The target was a Tyr recombinase domain-containing protein from Corynebacterium.

Target sequence: MPSLRPAHQHDAAMVLALTLGAGFRASEVAHATGPFDPAQGLVTASGFRDLAPRQVPIAQVVLGQMSAFLEPVPAGRTLIRPARVATTTRLVGRFVARAWPEPPNLRRLRSSWIVGALSTGIDPSCLSDLAGTCDLTPYAAWARIPATQVADPRLIVPGTPGVWEVRYA

Starting minibinder: MSIKEFVIKRAEELNKEFGQSDLAAYIILLMGVAPLWAAKQMKKMSKKERKKAKKYLKKVQKLASKFLKNGGSKEEFLKKLKKIK

Predicted starting complex, target first:
């Protein structure tokens, strides 16, 4: 069970918003920083390995359920534990393990976001950029999209206006 | 409103928002919001009411885990969810 303290409720909601809602990896959850506005629902992954930072809109169905538990986060503070410096993926993992009786698998939450986004008909190259991966082929069967539509999606440059707005309707 | 009433109402609302290919996302989101709501309400509950709410949520989690492992339809999940006491 999430803690009754408001800060722990924010952190639990933010884990779901970033993973199920925006496809972040656990390391990206740990290192993501503000600014964050719950009304806008736009978050920045801090660059995984050699990848550039990317902006991702939180899926509206997830944001709609989580916004009542989310607080604004100022620039330069981590989205998880914004009153403290969150330093590692390990600290996020420990929080998740304590916050839920059966903690969600963060990798599965990211996969659910990718599959959900694919099923909306988003351009696979655009989704590859939002997901921070070059290969969507493992997910195509789960989304009932032919693998040929998701192979090698390097045709769209990250940061193009309009391609970062992904909404689940 | 009891925790059971909240969970069922929310499950019905979310059932409309997700397609069949989104069963996992539907279940996982429900299992995220229900404990958060319950945590807010437990400040207003007696010790007996908190224990009953935690017991109910554990049963809901077991059902969710079965569907996440085995699959099924949103309608089957909702039907079985409504039968949990």

All structures and binding effects here were computed rather than measured, and may be mistaken.

The first mutant, L14->I + L36->E, was inferior to the starting design by the score. Binder L14 had rested against target Q65, and L36 against Q9, A13, M66 and F69. The mutant had no reliable placement, possibly because a carboxylate suited the largely nonpolar pocket of L36 poorly.

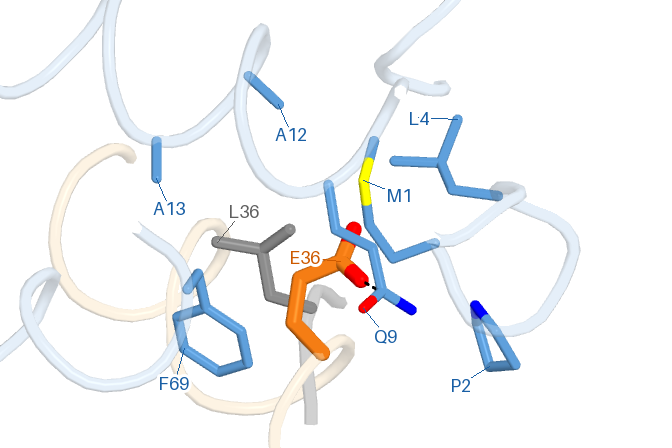
L36->E near target Q9, A13 and F69, with the old side chain gray, the new one orange and target residues blue. Here and below, any dashes link polar atoms that lie close in one sampled model; only those that persist from model to model count as bonds in the text.

With R10->E + L68->W, computed binding went down. Binder R10 had only grazed target Q65, while L68 had packed against R108 and made a backbone hydrogen bond to it. The binding mode became uncertain, and the charge reversal could not be separated from the added bulk.

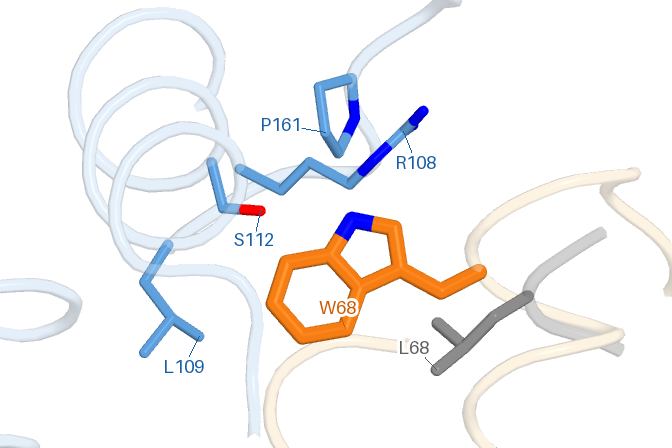
L68->W near target R108, L109 and S112.

K43->R + Q61->E was predicted to be harmful. Binder K43 had no regular target contact, but Q61 had hydrogen-bonded to target E102. Glutamate would replace that donor with a like charge, which may explain why no dependable complex emerged.

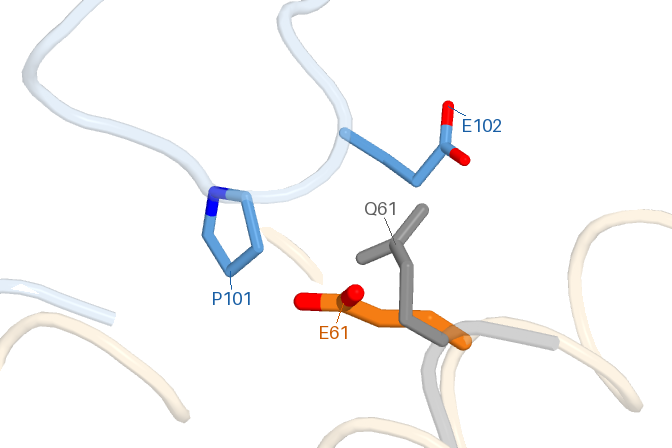
Q61->E beside target P101 and E102.

Computed binding fell sharply for L29->K + L57->P + Q61->L. Binder L29 had nestled among target L20, V61, V62 and Q65, whereas L57 had no persistent contact. Burying a charge, putting proline in helix 3 or removing the Q61 hydrogen bond could each have left the docking unresolved.

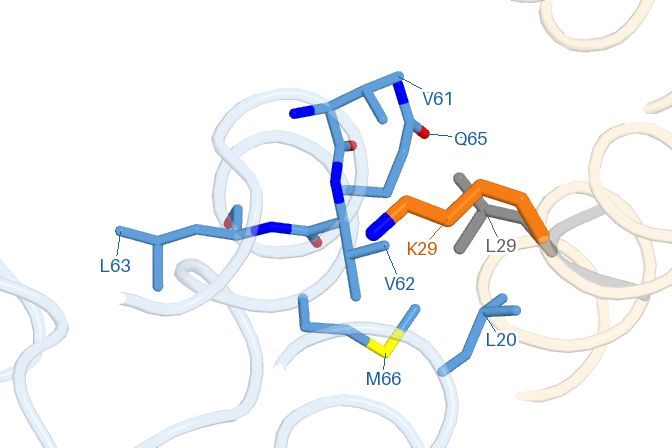
L29->K overlaid on the baseline pose, near target L20, V61, V62 and Q65.

E17->D + F18->L + K40->R was inferior by the score. Binder R40 kept the lysine's contact with target F69 and added hydrogen bonds to Q9 and the A68 backbone, and L18 still met target V61. However, the shorter D17 left V61 and L36 lost target Q9, so lost packing may have outweighed the new bonds.

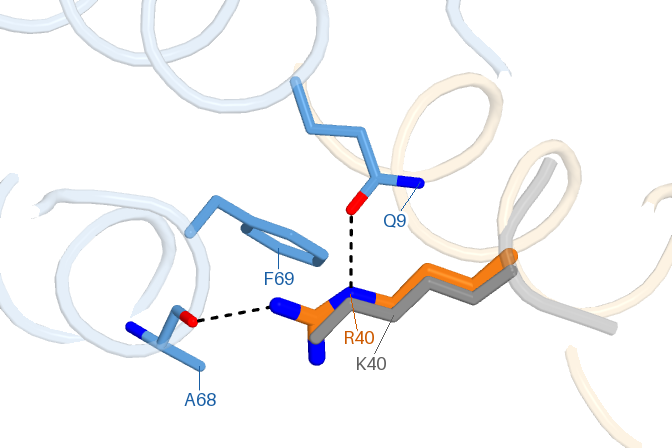
K40->R near target Q9, A68 and F69.

G19->P + Q20->D + D22->Q was predicted to be advantageous and became the baseline. In this binder loop, positions 19 and 20 had no stable target contact before or after, and position 22 traded light contact with target G116 and S119 for a brush with W164. The contacts did not explain the gain, though proline may have stiffened the loop.

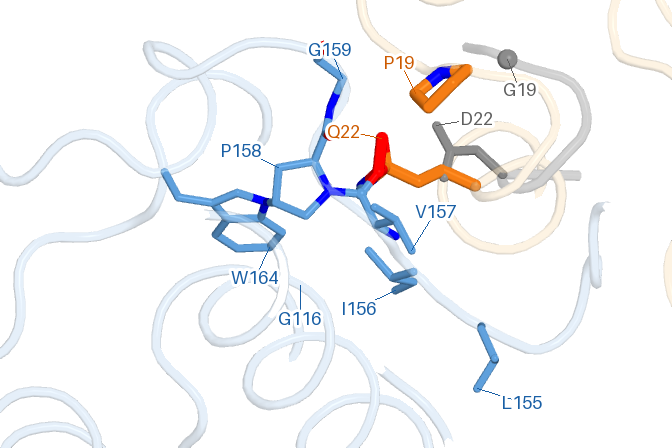
D22->Q and G19->P near target G116, P158 and W164.

Q22->F + L68->Y proved far inferior by the score. Binder Q22 had only skimmed target W164, and L68 no longer held a consistent contact in this baseline. The mutant could not be placed reliably, and these sparse contacts did not reveal which aromatic ring was responsible.

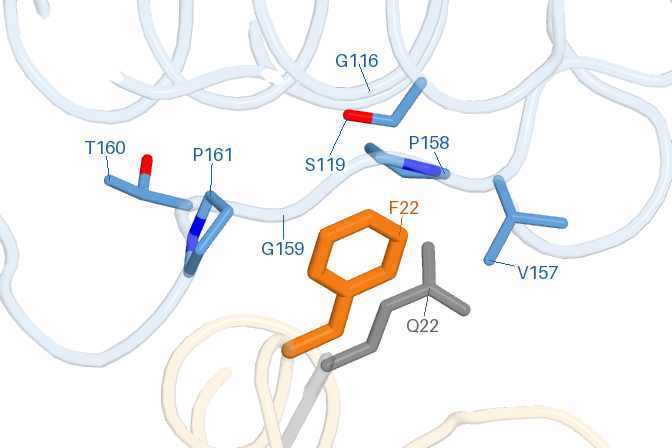
Q22->F near target G116, S119 and P161.

Computed binding went up with R10->N + P35->A, and both edits were carried forward. Binder N10 hydrogen-bonded to target Q65, which arginine had only grazed. Position 35 moved from target P2 to V96 as the binder shifted, and binder L57 lost target M1. The new bond or the removal of proline from helix 2 could have contributed.

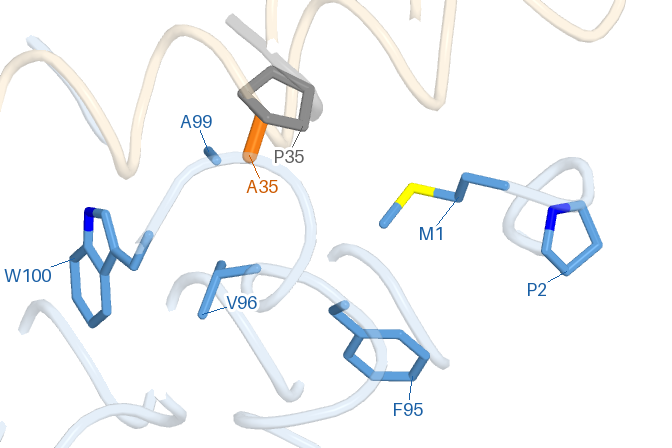
P35->A near target M1, P2 and V96.

Q22->S + K54->E was predicted to be strongly damaging. Binder Q22 had lightly touched target G116, V163 and W164, and the shorter serine kept none of these. E54 came just within reach of target M1, where lysine had made no lasting contact, while binder E17 lost target V61.

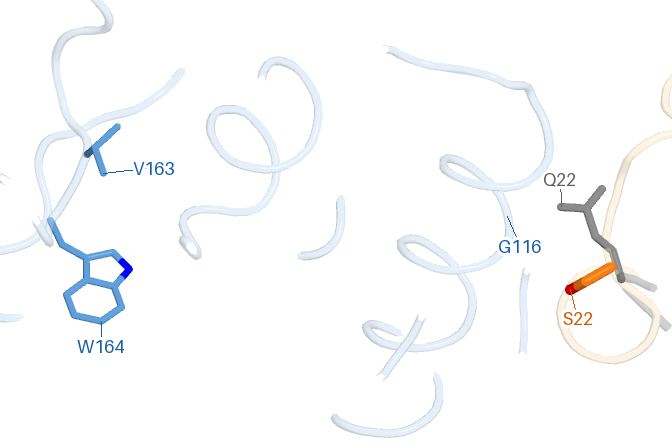
Q22->S near target G116, V163 and W164.

A35->Q + K54->E was superior by the score and became the baseline. Binder Q35 lay against target M1 where alanine had met V96, and E54 hydrogen-bonded to the M1 backbone. Together they appeared to secure the N-terminal end of the target sequence. Because K54->E was shared with the preceding mutant, that loss more likely involved Q22->S.

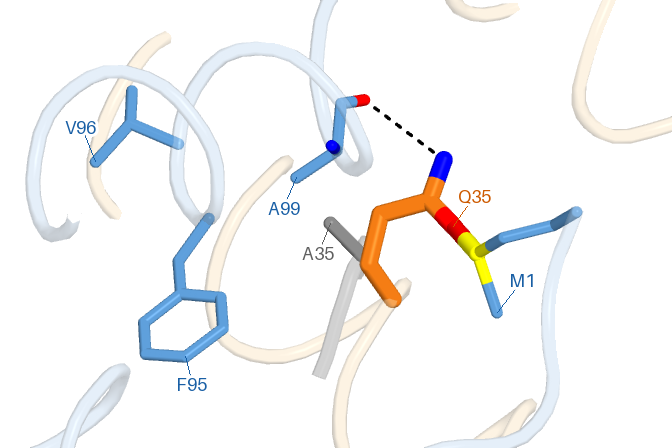
A35->Q near target M1, F95 and V96.

N10->R + S73->T was predicted to be harmless but brought no gain, so the baseline stood. Binder R10 hydrogen-bonded to target Q65 as asparagine had, and neither residue at loop position 73 engaged the target. Either polar side chain seemed adequate at position 10 in this background.

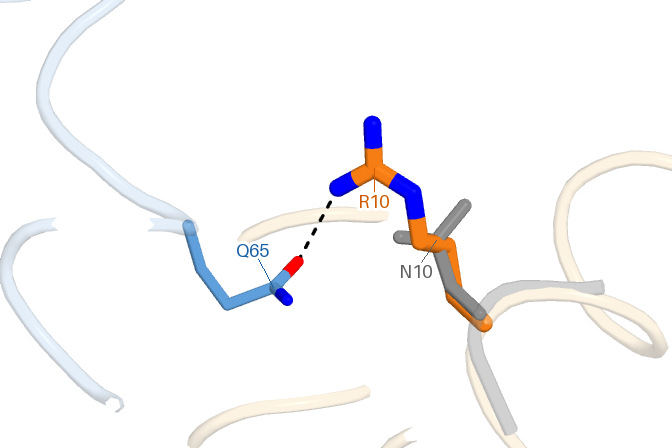
N10->R beside target Q65.

For E17->K + K74->I, computed binding went down. Binder K17 still leaned on target V61, but the binder shifted, and position 74 in helix 4 remained out of contact. The charge reversal or a newly exposed nonpolar group might have mattered, but the contacts did not settle this.

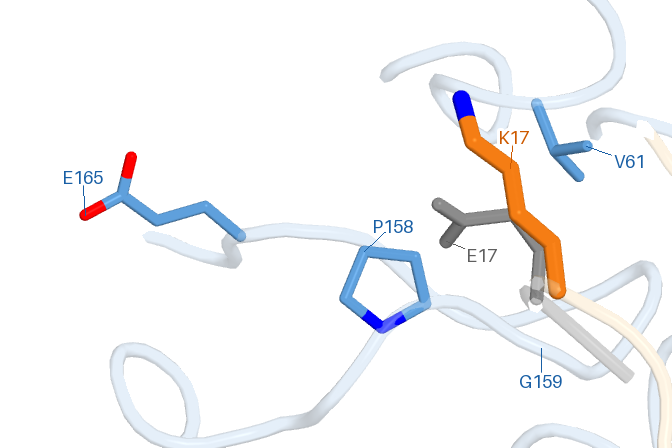
E17->K near target V61 and E165.

I8->E + N10->R + F67->Y was predicted to be tolerated, with no clear change, and was not retained. Binder R10 again preserved the hydrogen bond to target Q65, while positions 8 and 67 stayed off the interface. Binder Q35 and L36 gained target F95, and M42 gained target M1, without evident benefit.

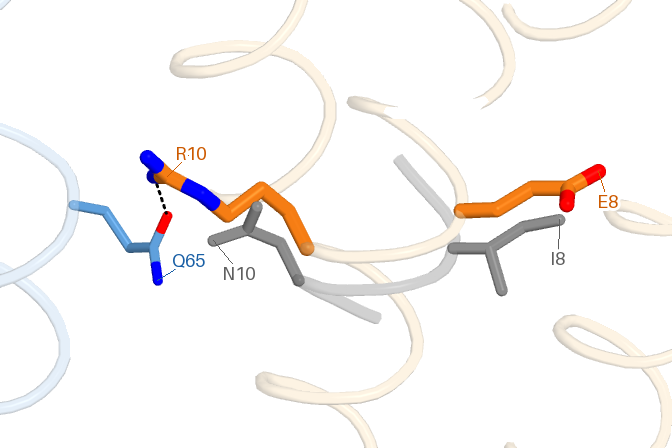
N10->R and I8->E, shown with target Q65.

L14->S + A25->Q + G32->I was predicted to be very harmful. Binder L14 had covered target Q65. In helix 2, A25 had sat just at the edge of target L20 and S112, and G32 at that of L16, M66 and W100. No credible arrangement was found, perhaps because larger side chains crowded this face or serine gave up the leucine's packing.

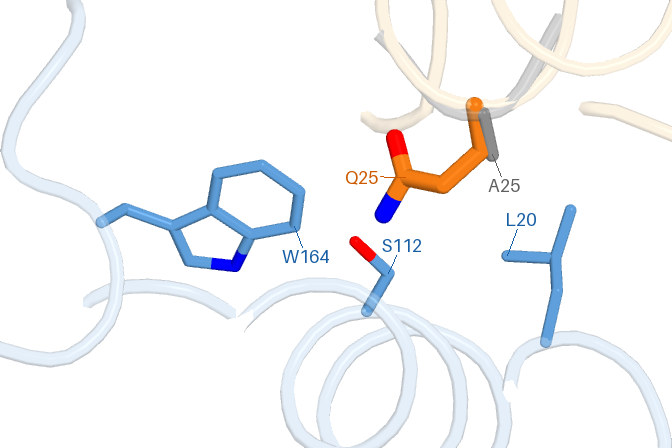
A25->Q near target L20, S112 and W164.

The mutant E17->V + L68->W was inferior by the score. Binder V17 retained the contact with target V61, and W68 turned a glancing contact with target R108 into packing and a backbone hydrogen bond. These contacts did not account for the decline, although valine is a poorer helix former than glutamate.

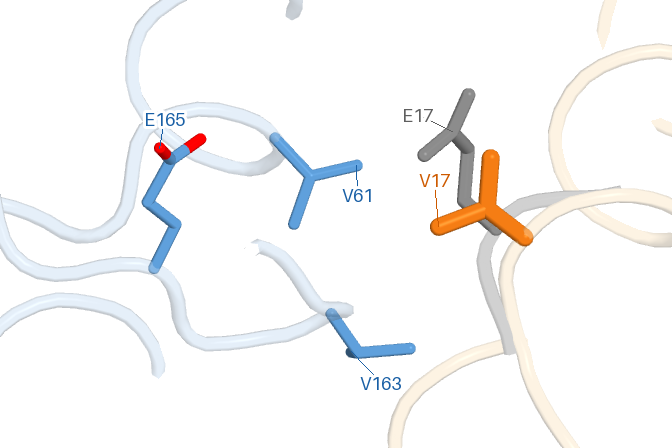
E17->V near target V61, V163 and E165.

Computed binding dropped steeply with E13->I + L29->I. Binder position 13 only brushed target Q65 either way, but I29 kept just V62 and Q65, losing L20 and V61. The binder shifted: I28 and V33 lost target P104 and M66, respectively, while L36 gained F95 and Q61 gained A99. Isoleucine branches nearer the backbone than leucine and probably fitted this pocket less well.

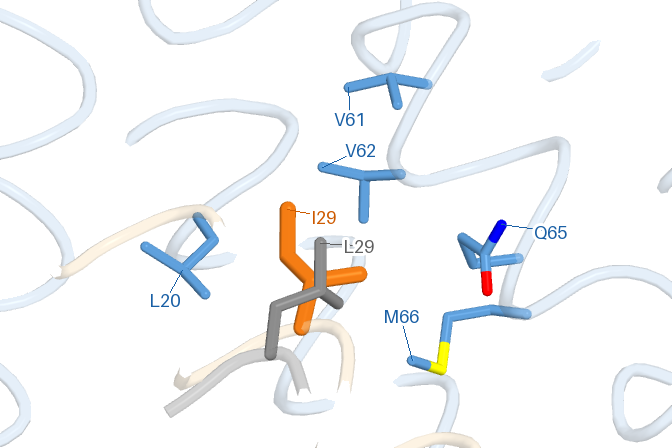
L29->I among target L20, V61, V62 and Q65.

E17->K + L36->W was predicted to be severely damaging. Binder E17 had contacted target V61, and L36 had filled the site lined by Q9, A13, M66 and F69. The mutant had no well-defined position on the target. Since an earlier K17 mutant had still docked, the likelier cause was an indole too large for the site.

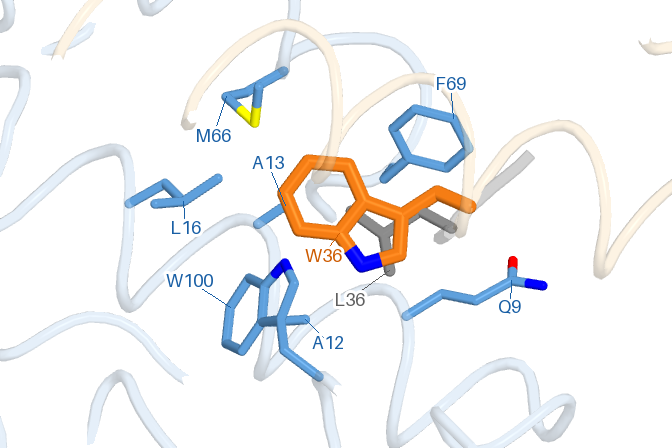
L36->W among target Q9, A13, M66 and F69.

The best design was the baseline reached with A35->Q + K54->E, which also carried R10->N, G19->P, Q20->D and D22->Q. It was far superior to the start by the score, and its interface was modelled with confidence.

Final minibinder: MSIKEFVIKNAEELNKEFPDSQLAAYIILLMGVAQLWAAKQMKKMSKKERKKAEKYLKKVQKLASKFLKNGGSKEEFLKKLKKIK

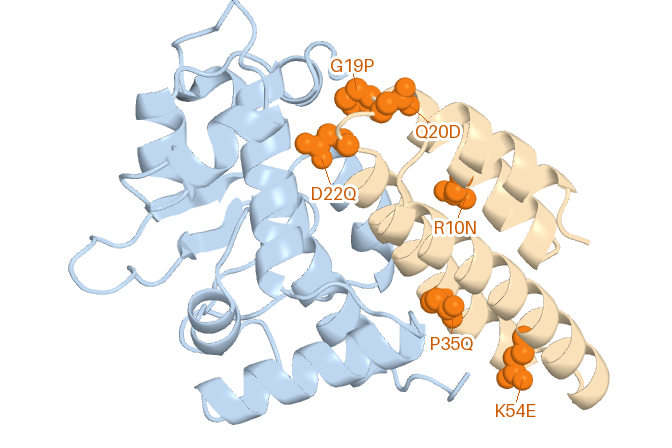
The final complex, with the target pale blue, the binder pale orange and side chains differing from the start as orange spheres.

Overall, the predictions favored a nonpolar face on binder helix 2: L29 against target L20, V61, V62 and Q65, and L36 against Q9, A13, M66 and F69. Binder I28 supported it at target P104 and L109, and V33 at Q65 and M66. Binder L14 covered target Q65, and E17 and F18 covered V61.

At the margins, the favored side chains were mostly polar. Asparagine or arginine at binder position 10 bonded to target Q65, and Q35 and E54 held target M1. In the final model, binder Q22 bonded to the target S112 backbone and packed against G116 and Y168, with P19 also on Y168.

The predictions disfavored charge or altered shape at binder positions 29 and 36, bulk at 25 and 32, serine or phenylalanine at 22, large aromatics at 68, and replacing L14, E17 or Q61. Each was tested only alongside other edits, so these cautions remained inferences.